Interviewer: The target is a phage structural protein from Ruminococcus sp., or possibly one domain of it: MANGAPIVFDPSQSTTTIDNTYITGFGSTAISFSYNQDAVSAEAGIDGAVVFSKNNAKLGTGTIPMKISSPQYPMMLELAKNGKMFSIWTTDKSSGRRAGGNWAMFTKVPDHTFDATDVTFNVLIADLDIGSC

The starting design is a 72-residue minibinder: SNFNLSDEEVNEVIEIVGPKIPKKIAEVVKKYKGYPSKEIHEKIKDELQPLFMEAIGEVLEKRRKKVLKKLN

Predicted complex (target, then binder):
């Protein structure tokens, strides 16, 4: 498939920070991250320690389900409205497995939340790292 | 400010910024050689943000032109 299978995290079993702030009030669906196929396929650099190739940037996307009642919902809207870049990291509490990056930006924010308690933010991550321990 | 990019538009942004990111990171790392790693990461963030905003602007202008052509 063009994109790799996403890595998913159960919000109740994970810790997430956005802009160095712990996030609570997630929705009921999974937090997910996936590499963009074009970024991965363009640069499988053998100079893995060198940070200047496209593979070191590791473009990817993430999906963050939120309750509109989350205390951090206004902060996330402000990041999106201002086009700010931020760090995002999700860590599974039991395994320590984590995913995220240092240079992320929201590309879609919820509209028309009138009917839903769960809404979704989409994030583009310039340096997605779906890490082992 | 609220872009609400479609999946196709996100892919277009990726195609625009993808080739530029390694060059920008290399430029910043070279410019701030000797600085603490944490500060270099912040400098990279400062340089990447306008790069992404420019690409988003290009994609949104393309969207706008498509709408105008359909109205004519």

Where do they meet?

Designer: The binder's two helices cover the target's Leu59, Met85, Trp103, Met105 and Leu124, while its N-terminal loop runs beside target Thr107 and Val109. All structures and binding effects here are predicted, not measured. Each round is compared with the parent, the best design so far. Replaced residues are the binder's; their contact partners are the target's.

Interviewer: Is predicted binding lower or higher after p.Ser1Ile and p.Gln49Met?

Designer: Much lower, with no reliable pose. Loop residue Ser1 only grazes Ala80 and Lys81, but Gln49, in helix 2, rests on Met85 and hydrogen-bonds to the Gly83 backbone. Methionine's side chain cannot donate that bond, which may matter.

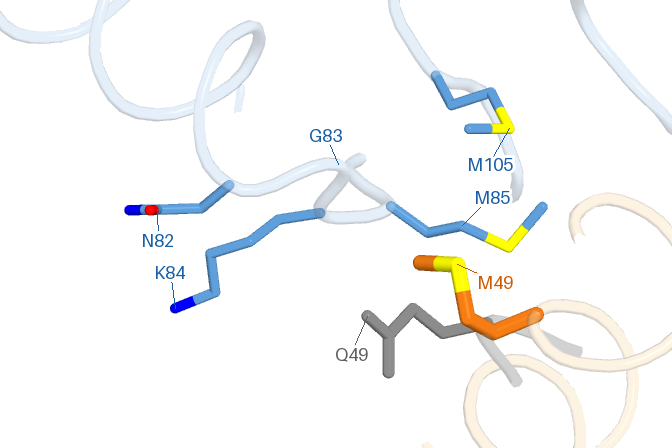
p.Gln49Met near target Gly83 and Met85, with the old side chain gray, the new orange and target residues blue. Throughout, dashed lines are the polar contacts of just the one model drawn; a bond that most other predictions lack is treated as absent in the text.

Interviewer: Would p.Leu5His with p.Gly18Tyr be a gain or a loss?

Designer: A large predicted loss, leaving the pose uncertain. Leu5 lies against Thr107, their backbones hydrogen-bonded, and Gly18 in helix 1 brushes Leu59. Histidine may pack poorly, or tyrosine may not fit.

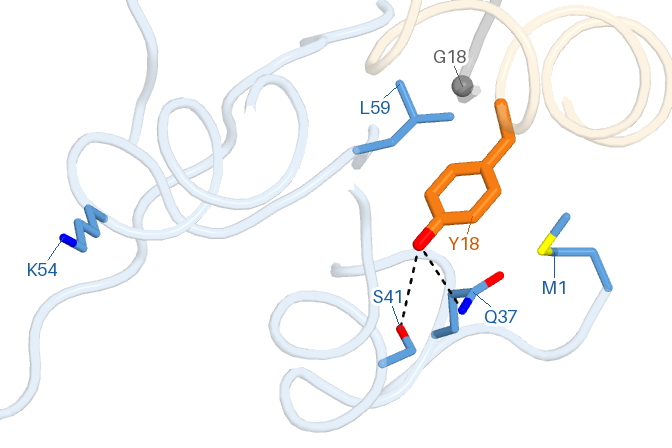
p.Gly18Tyr near target Gln37 and Leu59.

Interviewer: Would the p.Lys45Trp, p.Phe52Arg variant bind less well than the parent?

Designer: Yes, far less well in the model, which cannot place it confidently. In helix 2, Lys45 lies across Met85 and Trp103, and Phe52 contacts Met85, Met105, Leu124 and Ala126. Arginine would bring charge into that greasy patch.

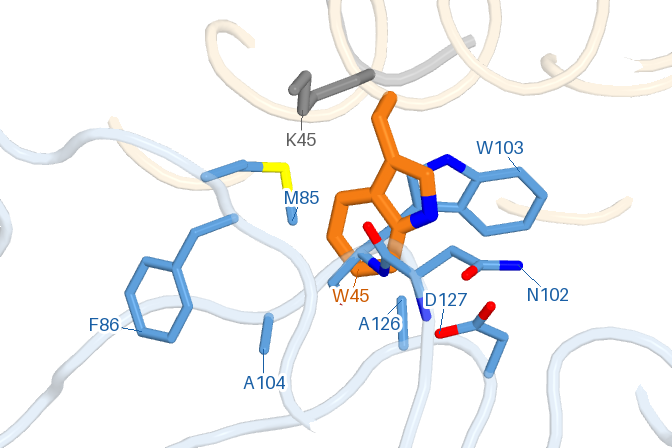
p.Lys45Trp, overlaid on the parent's pose, near target Met85 and Trp103.

Interviewer: Categorise p.Asn4Tyr with p.Lys45Phe: affinity-enhancing, reducing or neutral?

Designer: Strongly affinity-reducing, by prediction, with no dependable pose. Tyrosine removes the loop amide that hydrogen-bonds to the Val109 backbone, and phenylalanine puts a rigid ring where flexible lysine meets Trp103. Either could be responsible.

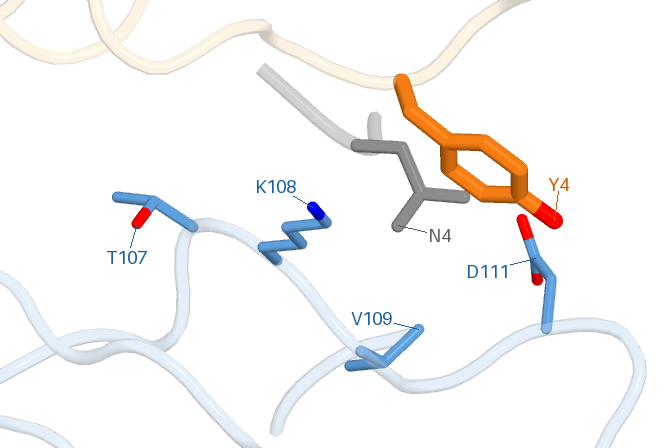
p.Asn4Tyr, overlaid on the parent's pose, near target Lys108 and Val109.

Interviewer: What do p.Val29Ala and p.Lys45Phe do to binding?

Designer: They are predicted to weaken it greatly, and the pose is unresolved. Val29 has no steady target contact, so suspicion falls on position 45, although shrinking valine could loosen the binder's own fold.

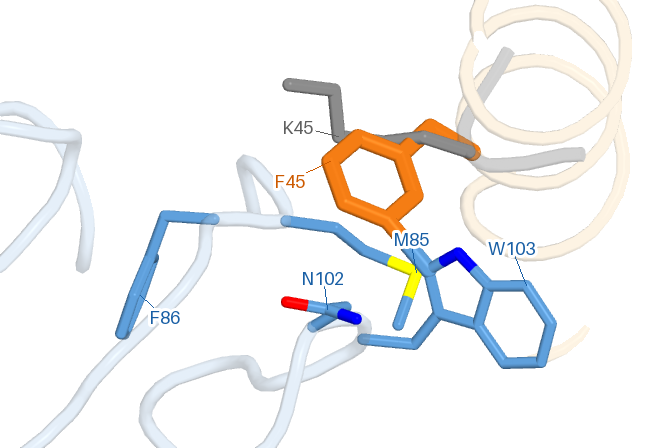
p.Lys45Phe near target Met85 and Trp103.

Interviewer: Is the p.Ile21Phe, p.Lys45Met variant predicted to be the better binder?

Designer: No, far worse, with no convincing pose. Ile21, in helix 1, sits on Leu59, where a ring might crowd. Methionine resembles lysine's stalk but lacks its charge.

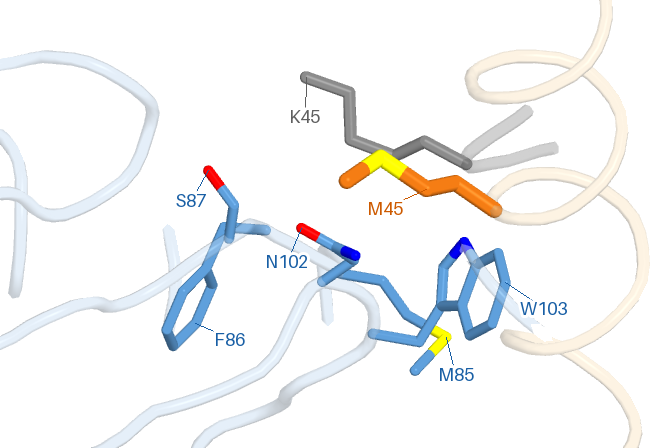
p.Lys45Met near target Met85 and Trp103.

Interviewer: Is computed binding lower or higher after p.Asn4Thr and p.Phe52Met?

Designer: Lower. Thr4 leans on Lys108 and gives up the Val109 bond. Met52 keeps Met85, Met105 and Leu124 but loses Ala126, which binder Ile21 picks up as the pose shifts. Methionine probably fills the patch less fully than a ring.

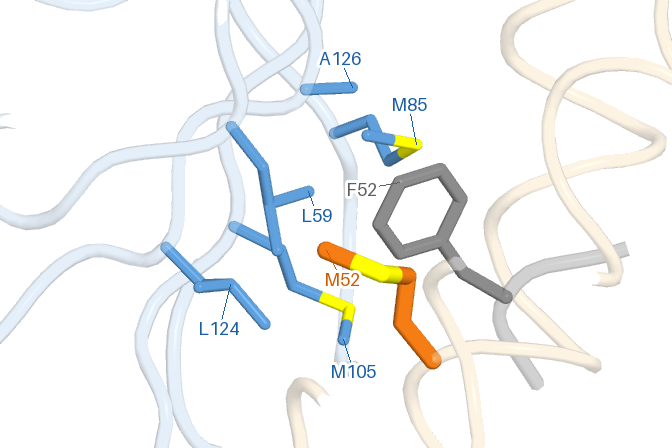
p.Phe52Met among target Met85, Met105, Leu124 and Ala126.

Interviewer: Would p.Asn11Gln with p.Gly18Ala be a gain or a loss?

Designer: A predicted gain, and both carry forward. Asn11, in helix 1, has no steady contact, whereas the longer glutamine hydrogen-bonds to Asn36. Ala18 lightly touches Gln37 as well as Leu59, and may steady the helix without tyrosine's bulk. Their contributions cannot be separated.

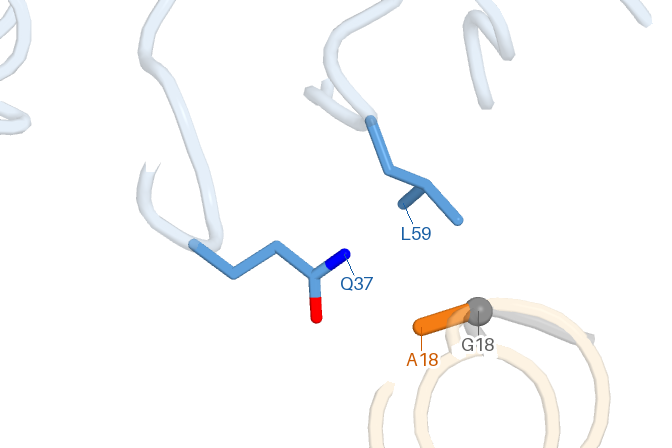
p.Gly18Ala near target Gln37 and Leu59, with the old binder overlaid on the new pose.

Interviewer: Would the p.Phe52Tyr, p.Met53Asn variant bind less well than this parent?

Designer: Yes, much less well as modelled, without a trustworthy pose. Both original residues press on Met105. The replacements add polar groups there, which would probably be buried without partners.

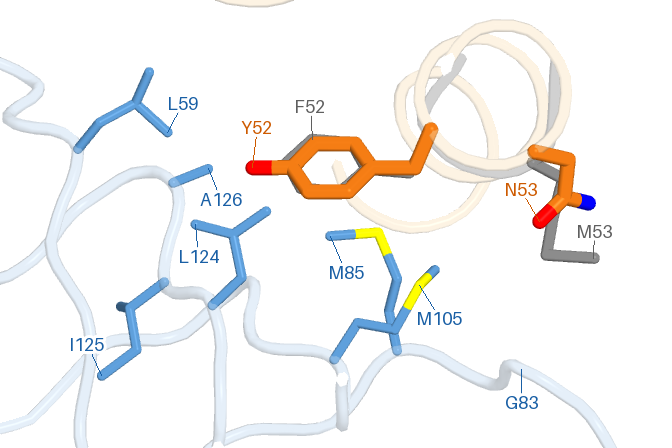
p.Phe52Tyr and p.Met53Asn near target Met85, Met105 and Leu124.

Interviewer: How would you categorise p.Ile40Leu with p.Leu48Met?

Designer: As affinity-reducing, in the prediction. In helix 2, Leu40 loses isoleucine's contact with the target's own Phe52, and Met48 keeps Met85 but loses Trp103. Binder His41 also drops its backbone hydrogen bond to Trp103. A new bond from binder Asn4 to Asp111 apparently cannot compensate.

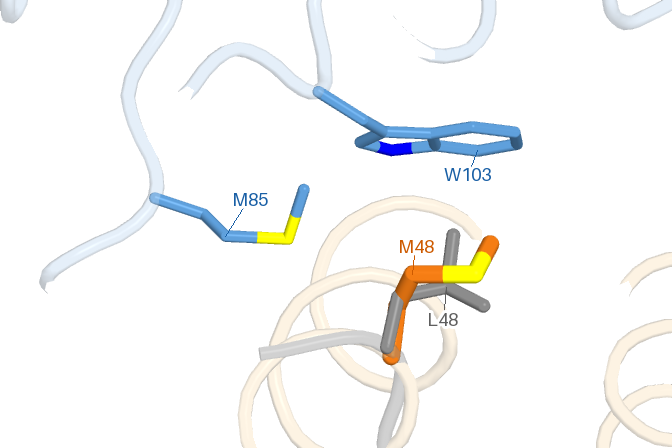
p.Leu48Met near target Met85 and Trp103, with the old binder overlaid on the new pose.

Interviewer: What do p.Glu12Met and p.His41Asn do?

Designer: They strengthen predicted binding, and both join the parent. Position 12, in helix 1, has no steady contact before or after. Asn41 retains histidine's packing and backbone hydrogen bond with Trp103 but no longer rests on Asn102. These contacts don't explain the gain.

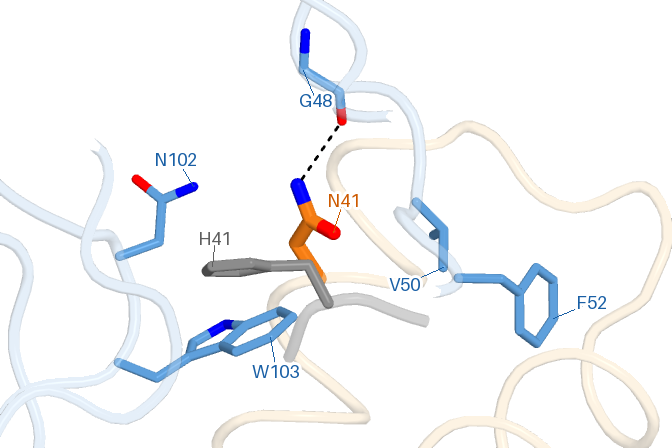
p.His41Asn near target Asn102 and Trp103.

Interviewer: Is the p.Asn4Gly, p.Leu48Ile variant predicted to bind better?

Designer: No, far worse, and its placement is uncertain. Glycine removes a side chain that lies against Lys108 and Val109 and bonds to the latter. Isoleucine branches closer to the backbone than leucine, so it may sit poorly on Met85 and Trp103.

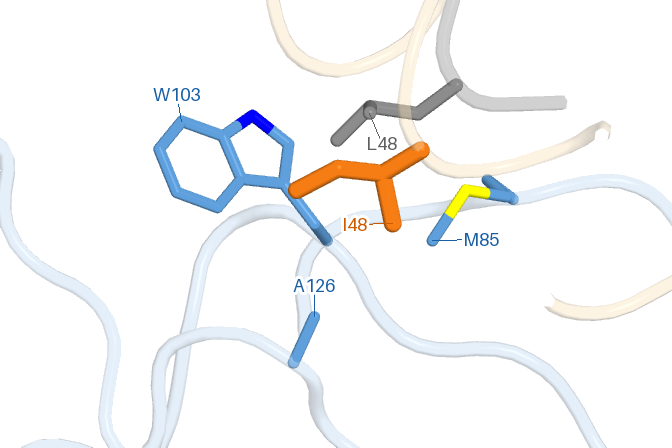
p.Leu48Ile near target Met85 and Trp103.

Interviewer: Is expected binding lower or higher after p.Phe3Trp and p.Phe52Asp?

Designer: Far lower, with no reliable pose. Phe3, in the loop, just skims Ala80, Phe106 and Thr107. The likelier cause is aspartate, short and charged, replacing the ring in the hydrophobic patch.

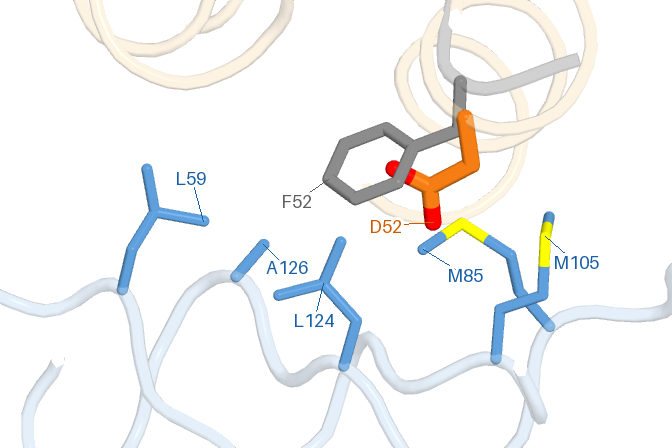
p.Phe52Asp, overlaid on the parent's pose, near target Met85, Met105 and Leu124.

Interviewer: Would p.Ile25Met with p.Lys45Met be a gain or a loss?

Designer: A large computed loss. Yet Met25, in helix 1, still contacts Trp103, and Met45 keeps Met85 and Trp103 while adding Phe86. The contacts offer no explanation, though every replacement tried for Lys45 removes a positive charge.

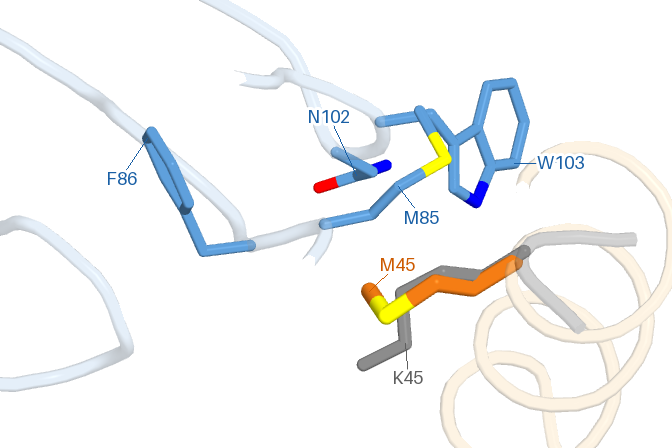
p.Lys45Met near target Met85, Phe86 and Trp103.

Interviewer: Would the p.Ile21Leu, p.Leu48Phe variant bind less well than the parent?

Designer: Yes, it is predicted to do far worse. Leu21 stays on Leu59, and Phe48 adds Ala126 to Met85 and Trp103. Elsewhere, binder Asn4, Ile14 and Ile56 gain Asp111, Leu59 and Met105 respectively, but binder Ile25 loses Trp103 and Met53 loses Met105. The larger ring may disturb how the helices sit.

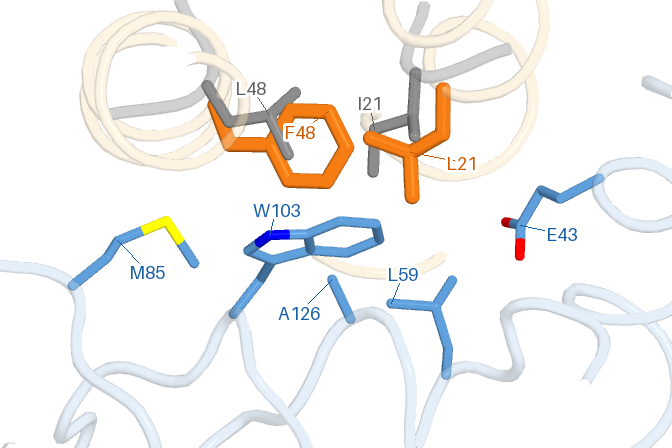
p.Leu48Phe and p.Ile21Leu near target Leu59, Met85, Trp103 and Ala126.

Interviewer: Which category fits p.Pro22Asn with p.Asn41Phe?

Designer: Sharply affinity-reducing, by prediction, with no settled pose. Pro22 has no steady target contact but may shape helix 1. Asn41 packs and bonds with Trp103, at a spot that may accept histidine or asparagine more readily than a bulkier, nonpolar ring.

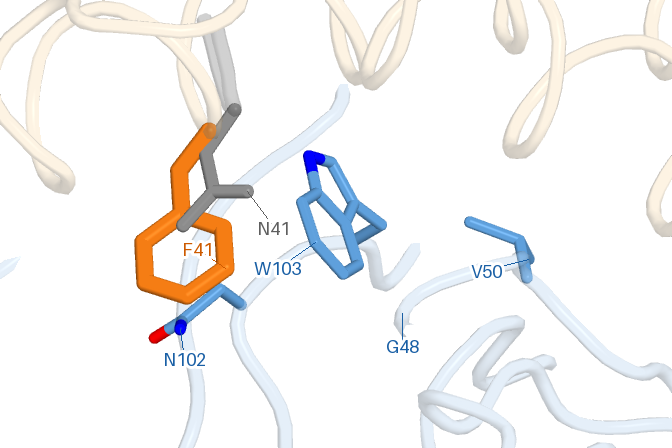
p.Asn41Phe near target Asn102 and Trp103.

Interviewer: What do p.Leu5Val and p.Phe52Asn do to binding?

Designer: They weaken it greatly in the model, leaving the pose doubtful. Valine shortens the side chain resting on Thr107. Asparagine, although uncharged, is probably too small and polar to cover Met105 and Leu124.

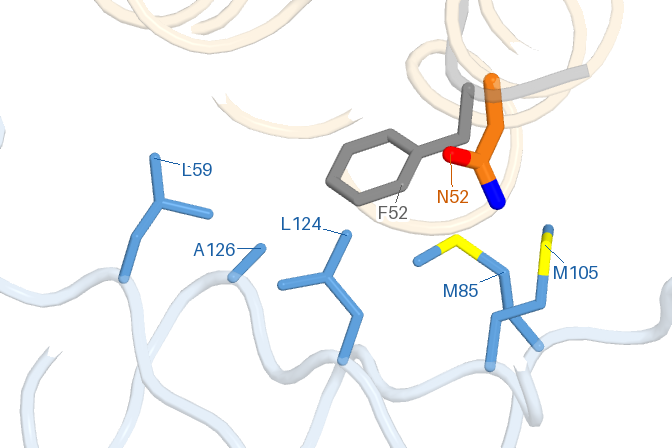
p.Phe52Asn, overlaid on the parent's pose, near target Met85, Met105 and Leu124.

Interviewer: Is the p.Val17Leu, p.Leu68Gly variant predicted to be the better binder?

Designer: Yes, and both are kept. Val17, in helix 1, grazes Leu59, and leucine also brushes Leu124. Position 68, late in helix 2, has no steady contact either way. Binder Ile14 gains Leu59, Ile21 gains Ala126, and Gln49 trades packing on Met85 for a hydrogen bond to its backbone. A snugger fit is plausible, but neither replacement can take sole credit.

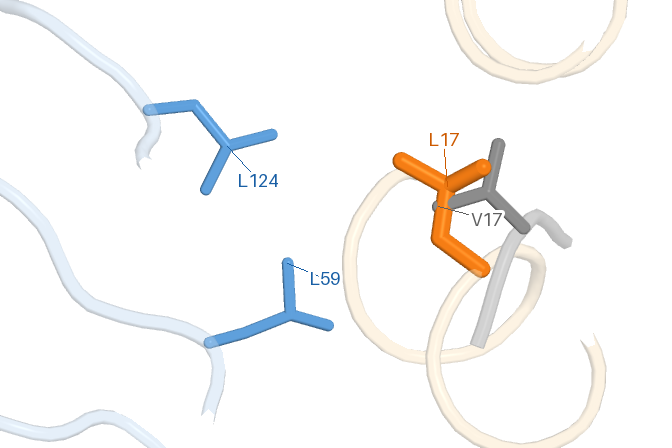
p.Val17Leu near target Leu59 and Leu124.

Interviewer: Which design is best overall?

Designer: That one, carrying p.Asn11Gln, p.Glu12Met, p.Val17Leu, p.Gly18Ala, p.His41Asn and p.Leu68Gly. It is predicted to bind far better than the start, with a confidently modelled interface.

Its sequence is: SNFNLSDEEVQMVIEILAPKIPKKIAEVVKKYKGYPSKEINEKIKDELQPLFMEAIGEVLEKRRKKVGKKLN

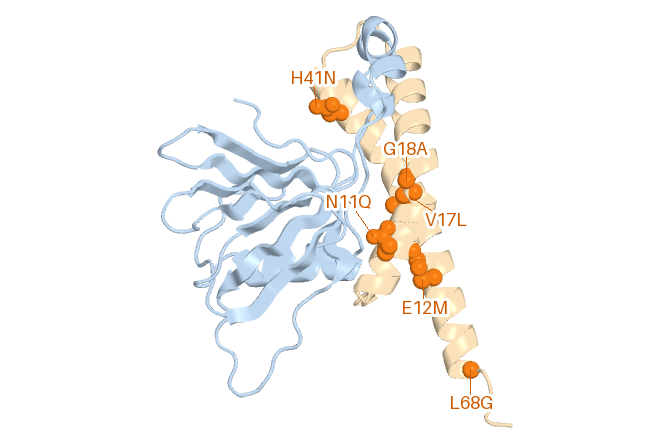
The final complex, with the target pale blue, the binder pale orange and side chains that differ from the start as orange spheres.

Interviewer: So what does this target want from a binder?

Designer: The predictions favor a close hydrophobic fit edged with hydrogen bonds. At the centre, binder Phe52 covers target Met85, Met105, Leu124 and Ala126, with binder Met53 alongside. Around target Trp103, they favor binder Ile25, Ile44, Leu48, the long, charged Lys45 and a compact, polar Asn41. Binder Ile14 and Ile21 supply aliphatic packing on target Leu59.

At the edges, they favor binder Asn4, Leu5 and Gln49, which hydrogen-bond to the target's backbone. There seems to be room for modest growth along helix 1, at positions 11, 17 and 18.

Every replacement came paired, so individual lessons remain inferences. Still, the predictions argue against polar or charged groups at binder position 52, hydrophobic substitutes for Lys45, reshaping Leu48, and giving up the amides at positions 4 and 49.